The surface this antibody Fv covers on FAD synthase from Methanocella paludicola is made of two helical stretches, several strands and the loops beside them. It mixes exposed hydrophobic side chains with charges of both signs.

Here is the target: MTRVVATGTFDILHPGHVLYLSEAGKLGDELYVIVARDSTIKHKRKPLVPENQRLFMVRALKCVDHAMLGSEDDMFKPIREIDPDIITIGFNQHWDEEALQRQLIERGLKAKVVRITKCDTAPYASSRHIREKIKESDC

And here is the starting Fv: VH: QVQLVQSGAEVKKPGASVKVSCKASGYTYTGYYINWVRQAPGQGLEWMGEIFIKTGSTYYDEKFQGRVTMTRDTSISTAYMELSRLRSDDTAVYYCARYYERGEIYEEYWGQGTTVTVSS VL: DIQMTQSPSFLSASVGDRVTITCRASQSIINYLAWYQQKPEKAPKRLIYKASNLDSGVPSRFSGSGSGTEFTLTISSLQPEDFATYYCQQEMLPPYTFGQGTKLEIK

In silico complex, binder last:
Amino acid sequence: MTRVVATGTFDILHPGHVLYLSEAGKLGDELYVIVARDSTIKHKRKPLVPENQRLFMVRALKCVDHAMLGSEDDMFKPIREIDPDIITIGFNQHWDEEALQRQLIERGLKAKVVRITKCDTAPYASSRHIREKIKESDC
Amino acid sequence: QVQLVQSGAEVKKPGASVKVSCKASGYTYTGYYINWVRQAPGQGLEWMGEIFIKTGSTYYDEKFQGRVTMTRDTSISTAYMELSRLRSDDTAVYYCARYYERGEIYEEYWGQGTTVTVSS
Amino acid sequence: DIQMTQSPSFLSASVGDRVTITCRASQSIINYLAWYQQKPEKAPKRLIYKASNLDSGVPSRFSGSGSGTEFTLTISSLQPEDFATYYCQQEMLPPYTFGQGTKLEIK
Repeated sequence: MTRVVATGTFDILHPGHVLYLSEAGKLGDELYVIVARDSTIKHKRKPLVPENQRLFMVRALKCVDHAMLGSEDDMFKPIREIDPDIITIGFNQHWDEEALQRQLIERGLKAKVVRITKCDTAPYASSRHIREKIKESDC
Repeated sequence: QVQLVQSGAEVKKPGASVKVSCKASGYTYTGYYINWVRQAPGQGLEWMGEIFIKTGSTYYDEKFQGRVTMTRDTSISTAYMELSRLRSDDTAVYYCARYYERGEIYEEYWGQGTTVTVSS
Repeated sequence: DIQMTQSPSFLSASVGDRVTITCRASQSIINYLAWYQQKPEKAPKRLIYKASNLDSGVPSRFSGSGSGTEFTLTISSLQPEDFATYYCQQEMLPPYTFGQGTKLEIK
């Protein structure tokens, strides 16, 4: 059984998120998704959508087998408990693949880092596109 | 056949802590949640929080902020709920409930309840 | 948090009556609602999940309906063993809150 872990904020769920998670799920038999907690997002603006709703939305995706909130103090804690074969990062995520792979090795974790390179060109496929559309509307 | 068996009744003084256990028998798969729900005498049901058994990931009701800790030991199929700094209004029956949803399977089982009495 | 409000809080009815209990959510919960029966000194027992699906082993006289913010539990022909307190619970967003309960007494 091949276990895949994906992580992210998943603030305003959009087709780019669905494509990313769908492609991640194809890499294995079970897809676990770790949704960032509001309390752990300190280096950028707080998400628009609260963590309980972000979690609900991710859980509702057919390609997701399990979704959970991340650890408040150790991002690798749920990863160790899952013991995945693959950890995915998105096309535009800021992770250095080699640095992340090294951190996993240093922690005795078997997971291989895989970047999902497929991206969606559909309208509103990113949080930035959605924010721009909202600014243009009377809403 | 799945059963959830909880630890026995407890009597505590204000300021103490209580740790209630909930053992799942007849089932070894860990991809499920345990919910903790309490009921004060003559009162309704109050949801406290949940734990995903495989990872230990938790979500707590804010009302128990800083006082509740939910853990598990998958080697003995047991979940725990610890409530600290007890006060008299924590007197209640504490239930664990197993929730599992995958595909078209919607399973839910309840423990028998654990009475916790907090008296001065 | 999503507030769940049940009505009535107390209901008295005769064997054979049709009884209806309603539950209102403070915001839409789509169909993520469960109904529970609780008898004195017993754990709650789920009757209905996802608003309208009858749980295994629950008598067919029980039914659930509704979506969005308004939900109804119906007992089509009340039996003596239906004396209990009934709770709704929203299952969409944690904390997964319960209604305050409806105590059903049999005349």

None of these binders has been made or tested; structures and binding effects alike are predictions. Numbering runs sequentially along each chain, without an antibody scheme. Each design modifies the best so far, which we call the parent sequence.

We begin with heavy-chain tyrosine 29 to glutamate, tyrosine 59 to arginine and arginine 102 to tyrosine, plus light-chain leucine 93 to tyrosine. Heavy-chain Tyr59 rests against target Asn52 and Leu69, Arg102 forms a salt bridge with target Asp65, and the leucine meets target Asn52, Gln53 and Phe56. This combination greatly weakens predicted affinity, so the parent stays. No reliable complex emerges, and we cannot single out a cause.

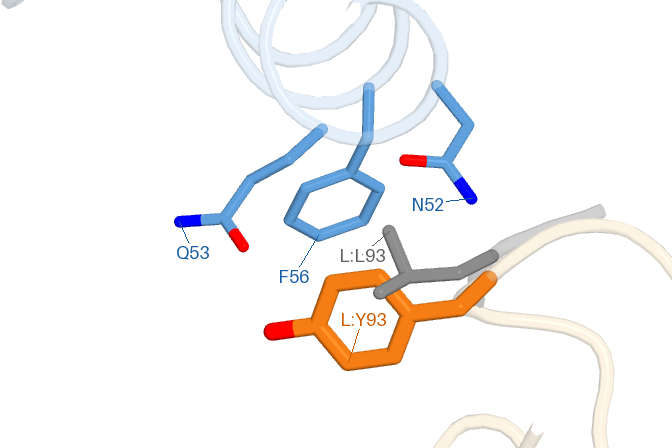
Light-chain leucine 93 to tyrosine, overlaid on the parent's pose, with the old side chain gray, the new orange, and target Asn52, Gln53 and Phe56 blue. These views use one predicted model apiece and draw its polar contacts as dashes; some don't hold up in repeat predictions, and the text doesn't count them.

Next come heavy-chain serine 57 to phenylalanine, threonine 58 to aspartate and tyrosine 59 to threonine, with light-chain proline 94 to asparagine. The serine hydrogen-bonds to the target's Leu69 backbone, Thr58's backbone to target Arg37, and the proline's backbone to target Asn52. With these substitutions, the Fv is expected to bind far worse. Its placement is uncertain, perhaps because so many neighboring contacts are disturbed.

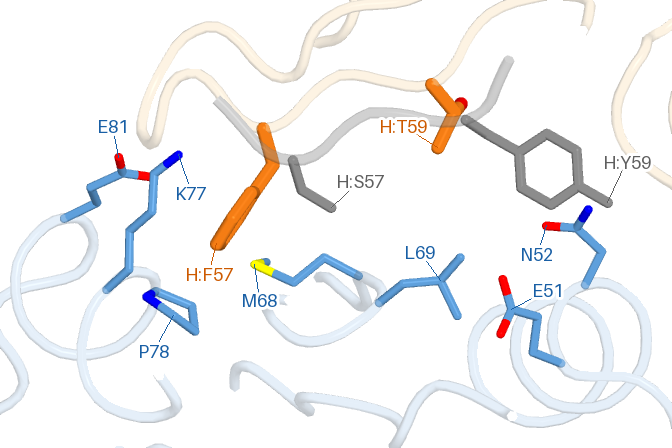
Heavy-chain serine 57 to phenylalanine and tyrosine 59 to threonine, near target Asn52, Met68 and Leu69.

Now take heavy-chain tyrosine 33 to serine, lysine 54 to leucine and arginine 102 to tyrosine, with light-chain tyrosine 32 to glutamate. Heavy-chain Tyr33 hydrogen-bonds to the target's Arg59 and Ala67 backbone, the lysine sits near target Arg3, and the light-chain tyrosine meets target Phe56. The variant shows a large predicted affinity loss. It has no dependable pose, and any of these substitutions could be responsible.

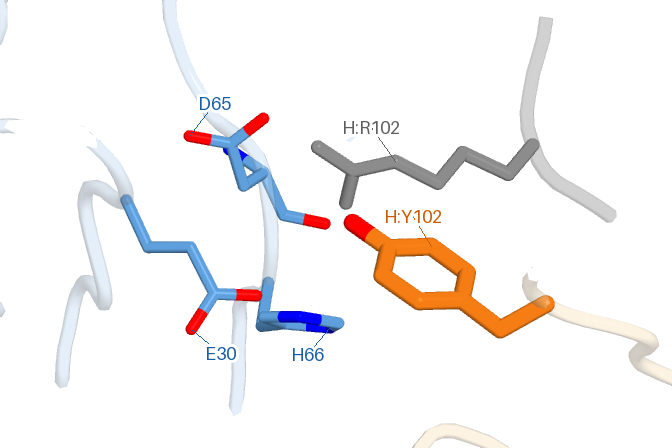
Heavy-chain arginine 102 to tyrosine, overlaid on the parent's pose beside target Glu30, Asp65 and His66.

Consider heavy-chain phenylalanine 52 to tyrosine, lysine 54 to leucine and arginine 102 to valine, with light-chain isoleucine 30 to valine. The phenylalanine nestles among target Tyr32, His66 and Met68, while the isoleucine grazes target Phe56. Against the parent sequence, the computed outcome is strongly negative for binding. The new contacts are unresolved, though losing heavy-chain Arg102 is a recurring suspect.

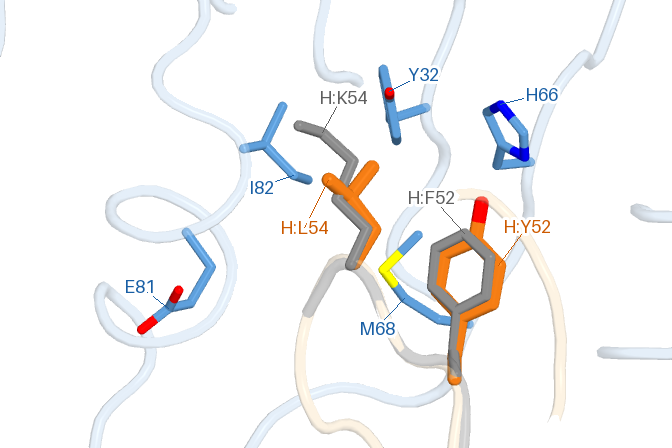
Heavy-chain phenylalanine 52 to tyrosine and lysine 54 to leucine, overlaid near target Tyr32, His66, Met68 and Ile82.

We turn to heavy-chain glycine 31 to leucine and phenylalanine 52 to tryptophan, with light-chain methionine 92 to valine and proline 94 to threonine. The glycine brushes target His66, and the methionine lies against target Phe56. Modelled affinity falls sharply. No trustworthy pose results; crowding around target His66 is one possibility.

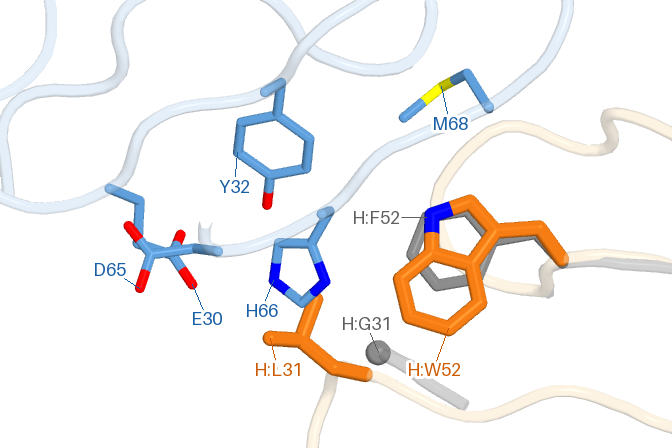
Heavy-chain phenylalanine 52 to tryptophan and glycine 31 to leucine, overlaid near target Tyr32, His66 and Met68.

Another design combines heavy-chain tyrosine 33 to valine, phenylalanine 52 to histidine and arginine 102 to tryptophan with light-chain tyrosine 32 to phenylalanine. The old residues' target partners include Arg59, Met68, Asp65 and Phe56, respectively. This set severely weakens predicted affinity. The Fv finds no clear position, plausibly because contacts change right across the site.

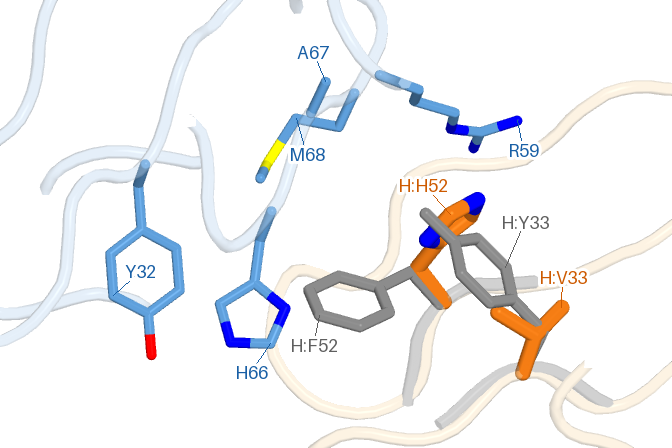
Heavy-chain phenylalanine 52 to histidine and tyrosine 33 to valine, overlaid near target Tyr32, Arg59, His66 and Met68.

What about heavy-chain isoleucine 34 to methionine and glycine 56 to serine, with light-chain tyrosine 32 to phenylalanine and tyrosine 96 to tryptophan? Neither heavy-chain residue steadily touches the target, whereas light-chain Tyr96 hydrogen-bonds to target Arg59. Make these substitutions, and the Fv is predicted to bind much worse. Both tyrosine hydroxyls are gone, but without a reliable structure the cause stays open.

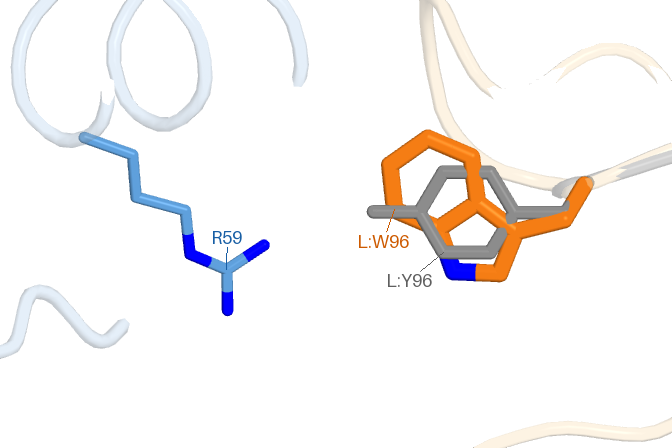
Light-chain tyrosine 96 to tryptophan, overlaid on the parent's pose beside target Arg59.

Then we have heavy-chain tyrosine 29 to isoleucine and serine 57 to valine, with light-chain isoleucine 30 to valine and leucine 93 to isoleucine. The tyrosine skims target Glu30 and His66, the serine contacts target Met68 and Leu69, and both light-chain residues reach target Phe56. The prediction is a large affinity loss, so the starting sequence remains the parent. The pose is uncertain, but valine lacks serine's hydrogen-bonding hydroxyl, as does the phenylalanine tried there, which may matter.

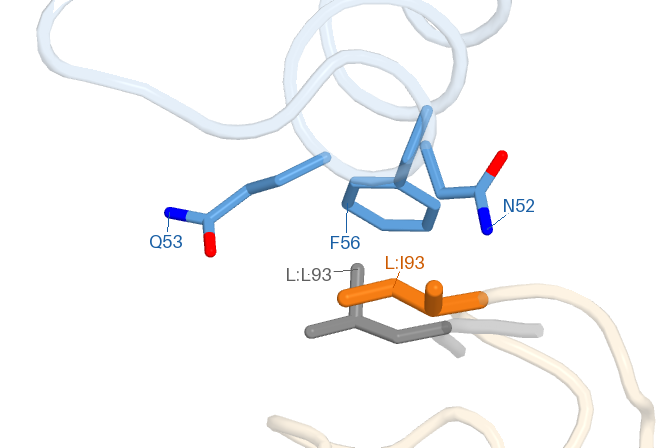
Light-chain leucine 93 to isoleucine, beside target Asn52, Gln53 and Phe56.

Now take light-chain proline 94 to phenylalanine. The proline leans on target Asn52 and hydrogen-bonds to it through the backbone. Against the parent, the computed outcome is strongly positive for binding, and this becomes the parent sequence. Phenylalanine keeps both contacts and also reaches target Leu55, although light-chain Tyr96 loses its hydrogen bond to target Arg59. Covering the leucine with a nonpolar ring probably accounts for the gain.

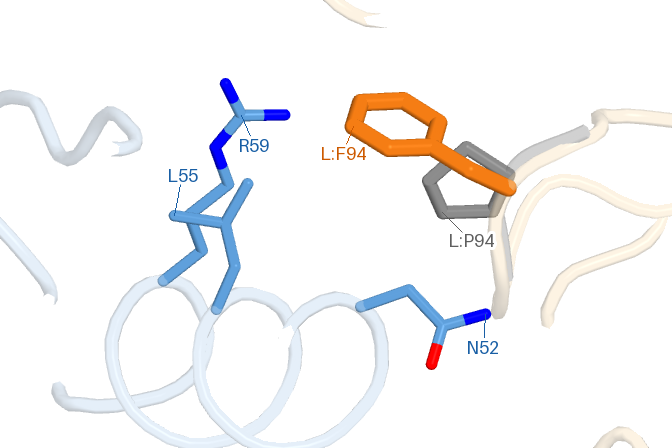
Light-chain proline 94 to phenylalanine, beside target Asn52, Leu55 and Arg59.

Next come heavy-chain tyrosine 33 to aspartate, glutamate 50 to aspartate and arginine 102 to glutamine, with light-chain tyrosine 96 to phenylalanine. In this parent, target Arg59 rests against heavy-chain Tyr33, pairs with heavy-chain Glu50 and grazes light-chain Tyr96, while the binder's arginine bridges target Glu30 and Asp65. Predicted affinity drops steeply. No convincing complex forms, possibly because both charged contact sites are disturbed.

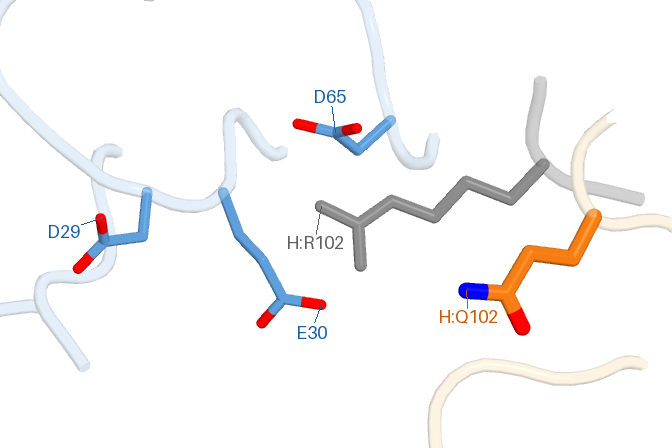
Heavy-chain arginine 102 to glutamine, overlaid on the parent's pose beside target Asp29, Glu30 and Asp65.

Consider heavy-chain tyrosine 33 to serine, lysine 54 to leucine and glycine 56 to serine, with light-chain leucine 33 to valine. Only the first two have steady contacts: the tyrosine with target Arg59 and Ala67, and the lysine with target Ile82, close to the like charge of target Arg3. This leaves predicted affinity about as it is, and the parent stays. Heavy-chain Ser33 lets go of the target, while Leu54 on that chain settles against target Tyr32, Glu81 and Ile82. Gains and losses may cancel.

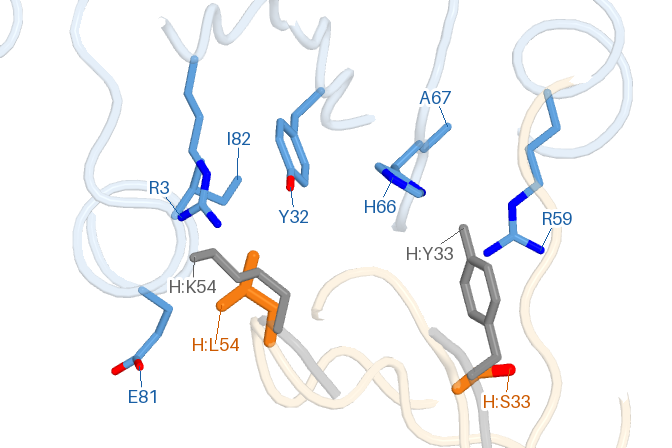
Heavy-chain lysine 54 to leucine and tyrosine 33 to serine, near target Arg3, Tyr32, Arg59 and Ile82.

We turn to heavy-chain arginine 102 to leucine. Besides bridging target Glu30 and Asp65, the arginine hydrogen-bonds to the target's Asp29 backbone. With this substitution, the Fv is expected to bind far worse. It cannot be placed reliably, and here the responsible position is isolated. Leucine offers neither charge nor side-chain hydrogen bonds, which this acidic patch apparently needs.

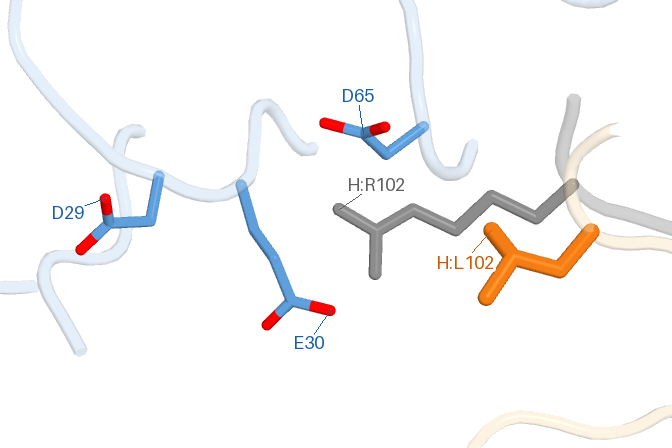
Heavy-chain arginine 102 to leucine, beside target Asp29, Glu30 and Asp65.

Another design combines heavy-chain lysine 54 to leucine and glutamate 104 to aspartate with light-chain glutamate 91 to glutamine and tyrosine 96 to tryptophan. The lysine neighbors target Arg3 and Ile82, the tyrosine brushes target Arg59, and neither glutamate makes lasting contact. The variant brings a predicted affinity gain, and all four substitutions enter the parent sequence. Only the leucine touches steadily, at target Tyr32 and Ile82; elsewhere, heavy-chain Arg102 gains packing against target Asp65, and light-chain Phe94 loses its packing against target Asn52. Trading charge repulsion for hydrophobic contact may help, but this leucine also appears in unimproved designs and is never tested alone.

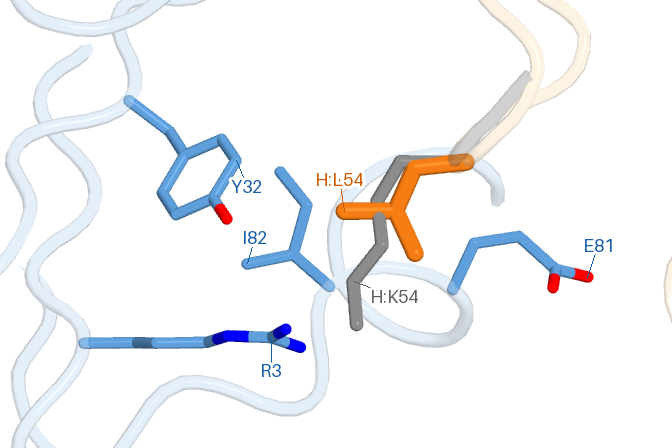
Heavy-chain lysine 54 to leucine, beside target Arg3, Tyr32, Glu81 and Ile82.

What about heavy-chain glycine 31 to alanine, tyrosine 33 to proline and tyrosine 99 to phenylalanine, with light-chain phenylalanine 94 to tyrosine? The glycine skims target His66, heavy-chain Tyr33 meets target Arg59, Tyr99 has no steady target partner, and the light-chain phenylalanine's backbone bonds to target Asn52. Against the parent, computed binding is much poorer. The new tyrosine reaches target Leu55 and hydrogen-bonds to target Arg59, but the proline makes no lasting contact, and heavy-chain Phe52 leaves target Tyr32. Since an earlier design tolerates serine at heavy-chain position 33, proline's backbone constraint may matter more than the missing ring.

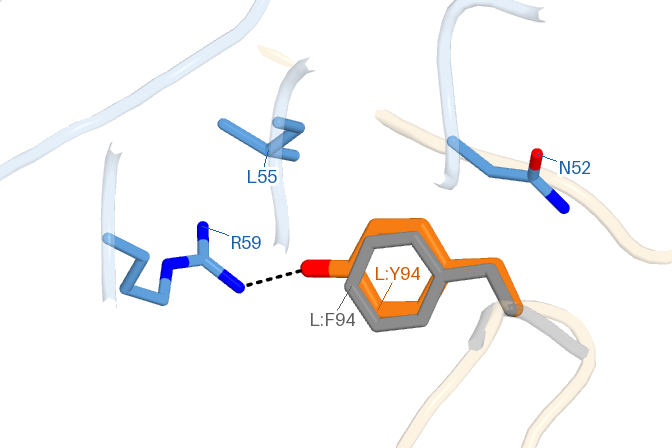
Light-chain phenylalanine 94 to tyrosine, beside target Asn52, Leu55 and Arg59.

Now take heavy-chain tyrosine 29 to arginine, glutamate 50 to tryptophan, threonine 55 to valine and tyrosine 99 to glycine. Neither tyrosine touches steadily; the glutamate pairs with target Arg59, and the threonine lies against target Met68, Pro78, Glu81 and Ile82. Predicted affinity increases, and all four are kept. Valine retains the three nonpolar partners, which should suit it, while tryptophan only grazes target Ala67. Target Arg59 leaves heavy-chain Tyr33, gaining a salt bridge with heavy-chain Glu101 and contact with light-chain Trp96. That rearrangement may contribute, but we cannot divide the credit.

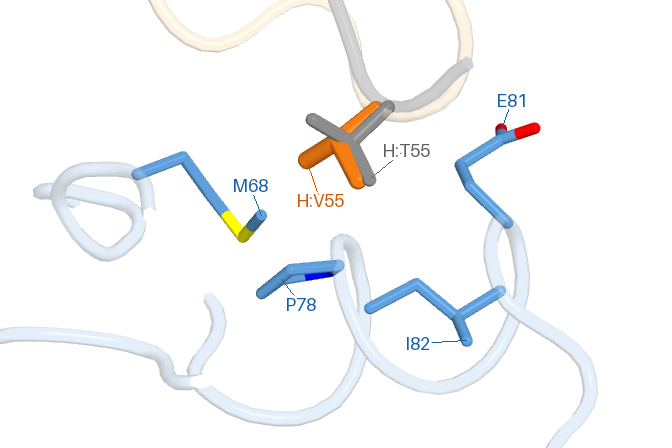
Heavy-chain threonine 55 to valine, beside target Met68, Pro78, Glu81 and Ile82.

That design is the best overall, with a confidently modelled interface and far better predicted binding than the start: VH: QVQLVQSGAEVKKPGASVKVSCKASGYTRTGYYINWVRQAPGQGLEWMGWIFILVGSTYYDEKFQGRVTMTRDTSISTAYMELSRLRSDDTAVYYCARGYERGDIYEEYWGQGTTVTVSS VL: DIQMTQSPSFLSASVGDRVTITCRASQSIINYLAWYQQKPEKAPKRLIYKASNLDSGVPSRFSGSGSGTEFTLTISSLQPEDFATYYCQQQMLFPWTFGQGTKLEIK

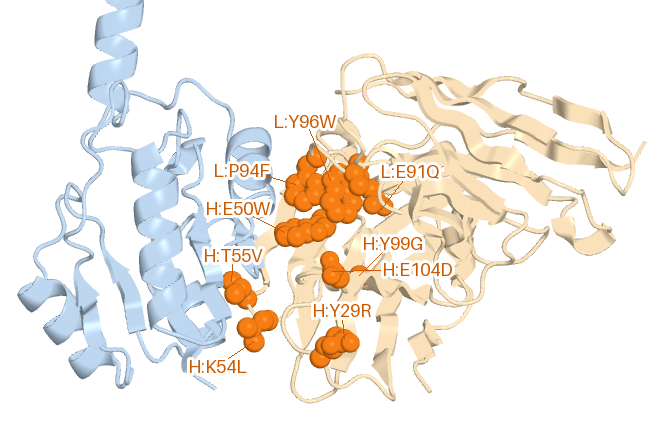
The final complex, target pale blue and binder pale orange, with side chains that differ from the start as orange spheres.

So what does this target want? The predictions most clearly favor arginine at heavy-chain 102, facing target Glu30 and Asp65, and phenylalanine at light-chain 94, covering target Leu55. Each is supported by a single substitution.

Less directly, they favor nonpolar heavy-chain Phe52, Leu54 and Val55 over target Tyr32, Met68 and Ile82, and light-chain Tyr32, Met92 and Leu93 around target Phe56. Target Arg59 takes an acid and an aromatic ring, here heavy-chain Glu101 and light-chain Trp96. Heavy-chain Ser57 and Tyr59 hold target Leu69, and heavy-chain Arg72 pairs with target Glu81.

The predictions argue against removing the positive charge facing the acidic patch. More tentatively, they discourage a positive charge beside target Arg3, proline at heavy-chain 33, and replacing heavy-chain Phe52, Ser57 or Tyr59, or the light-chain residues surrounding target Phe56.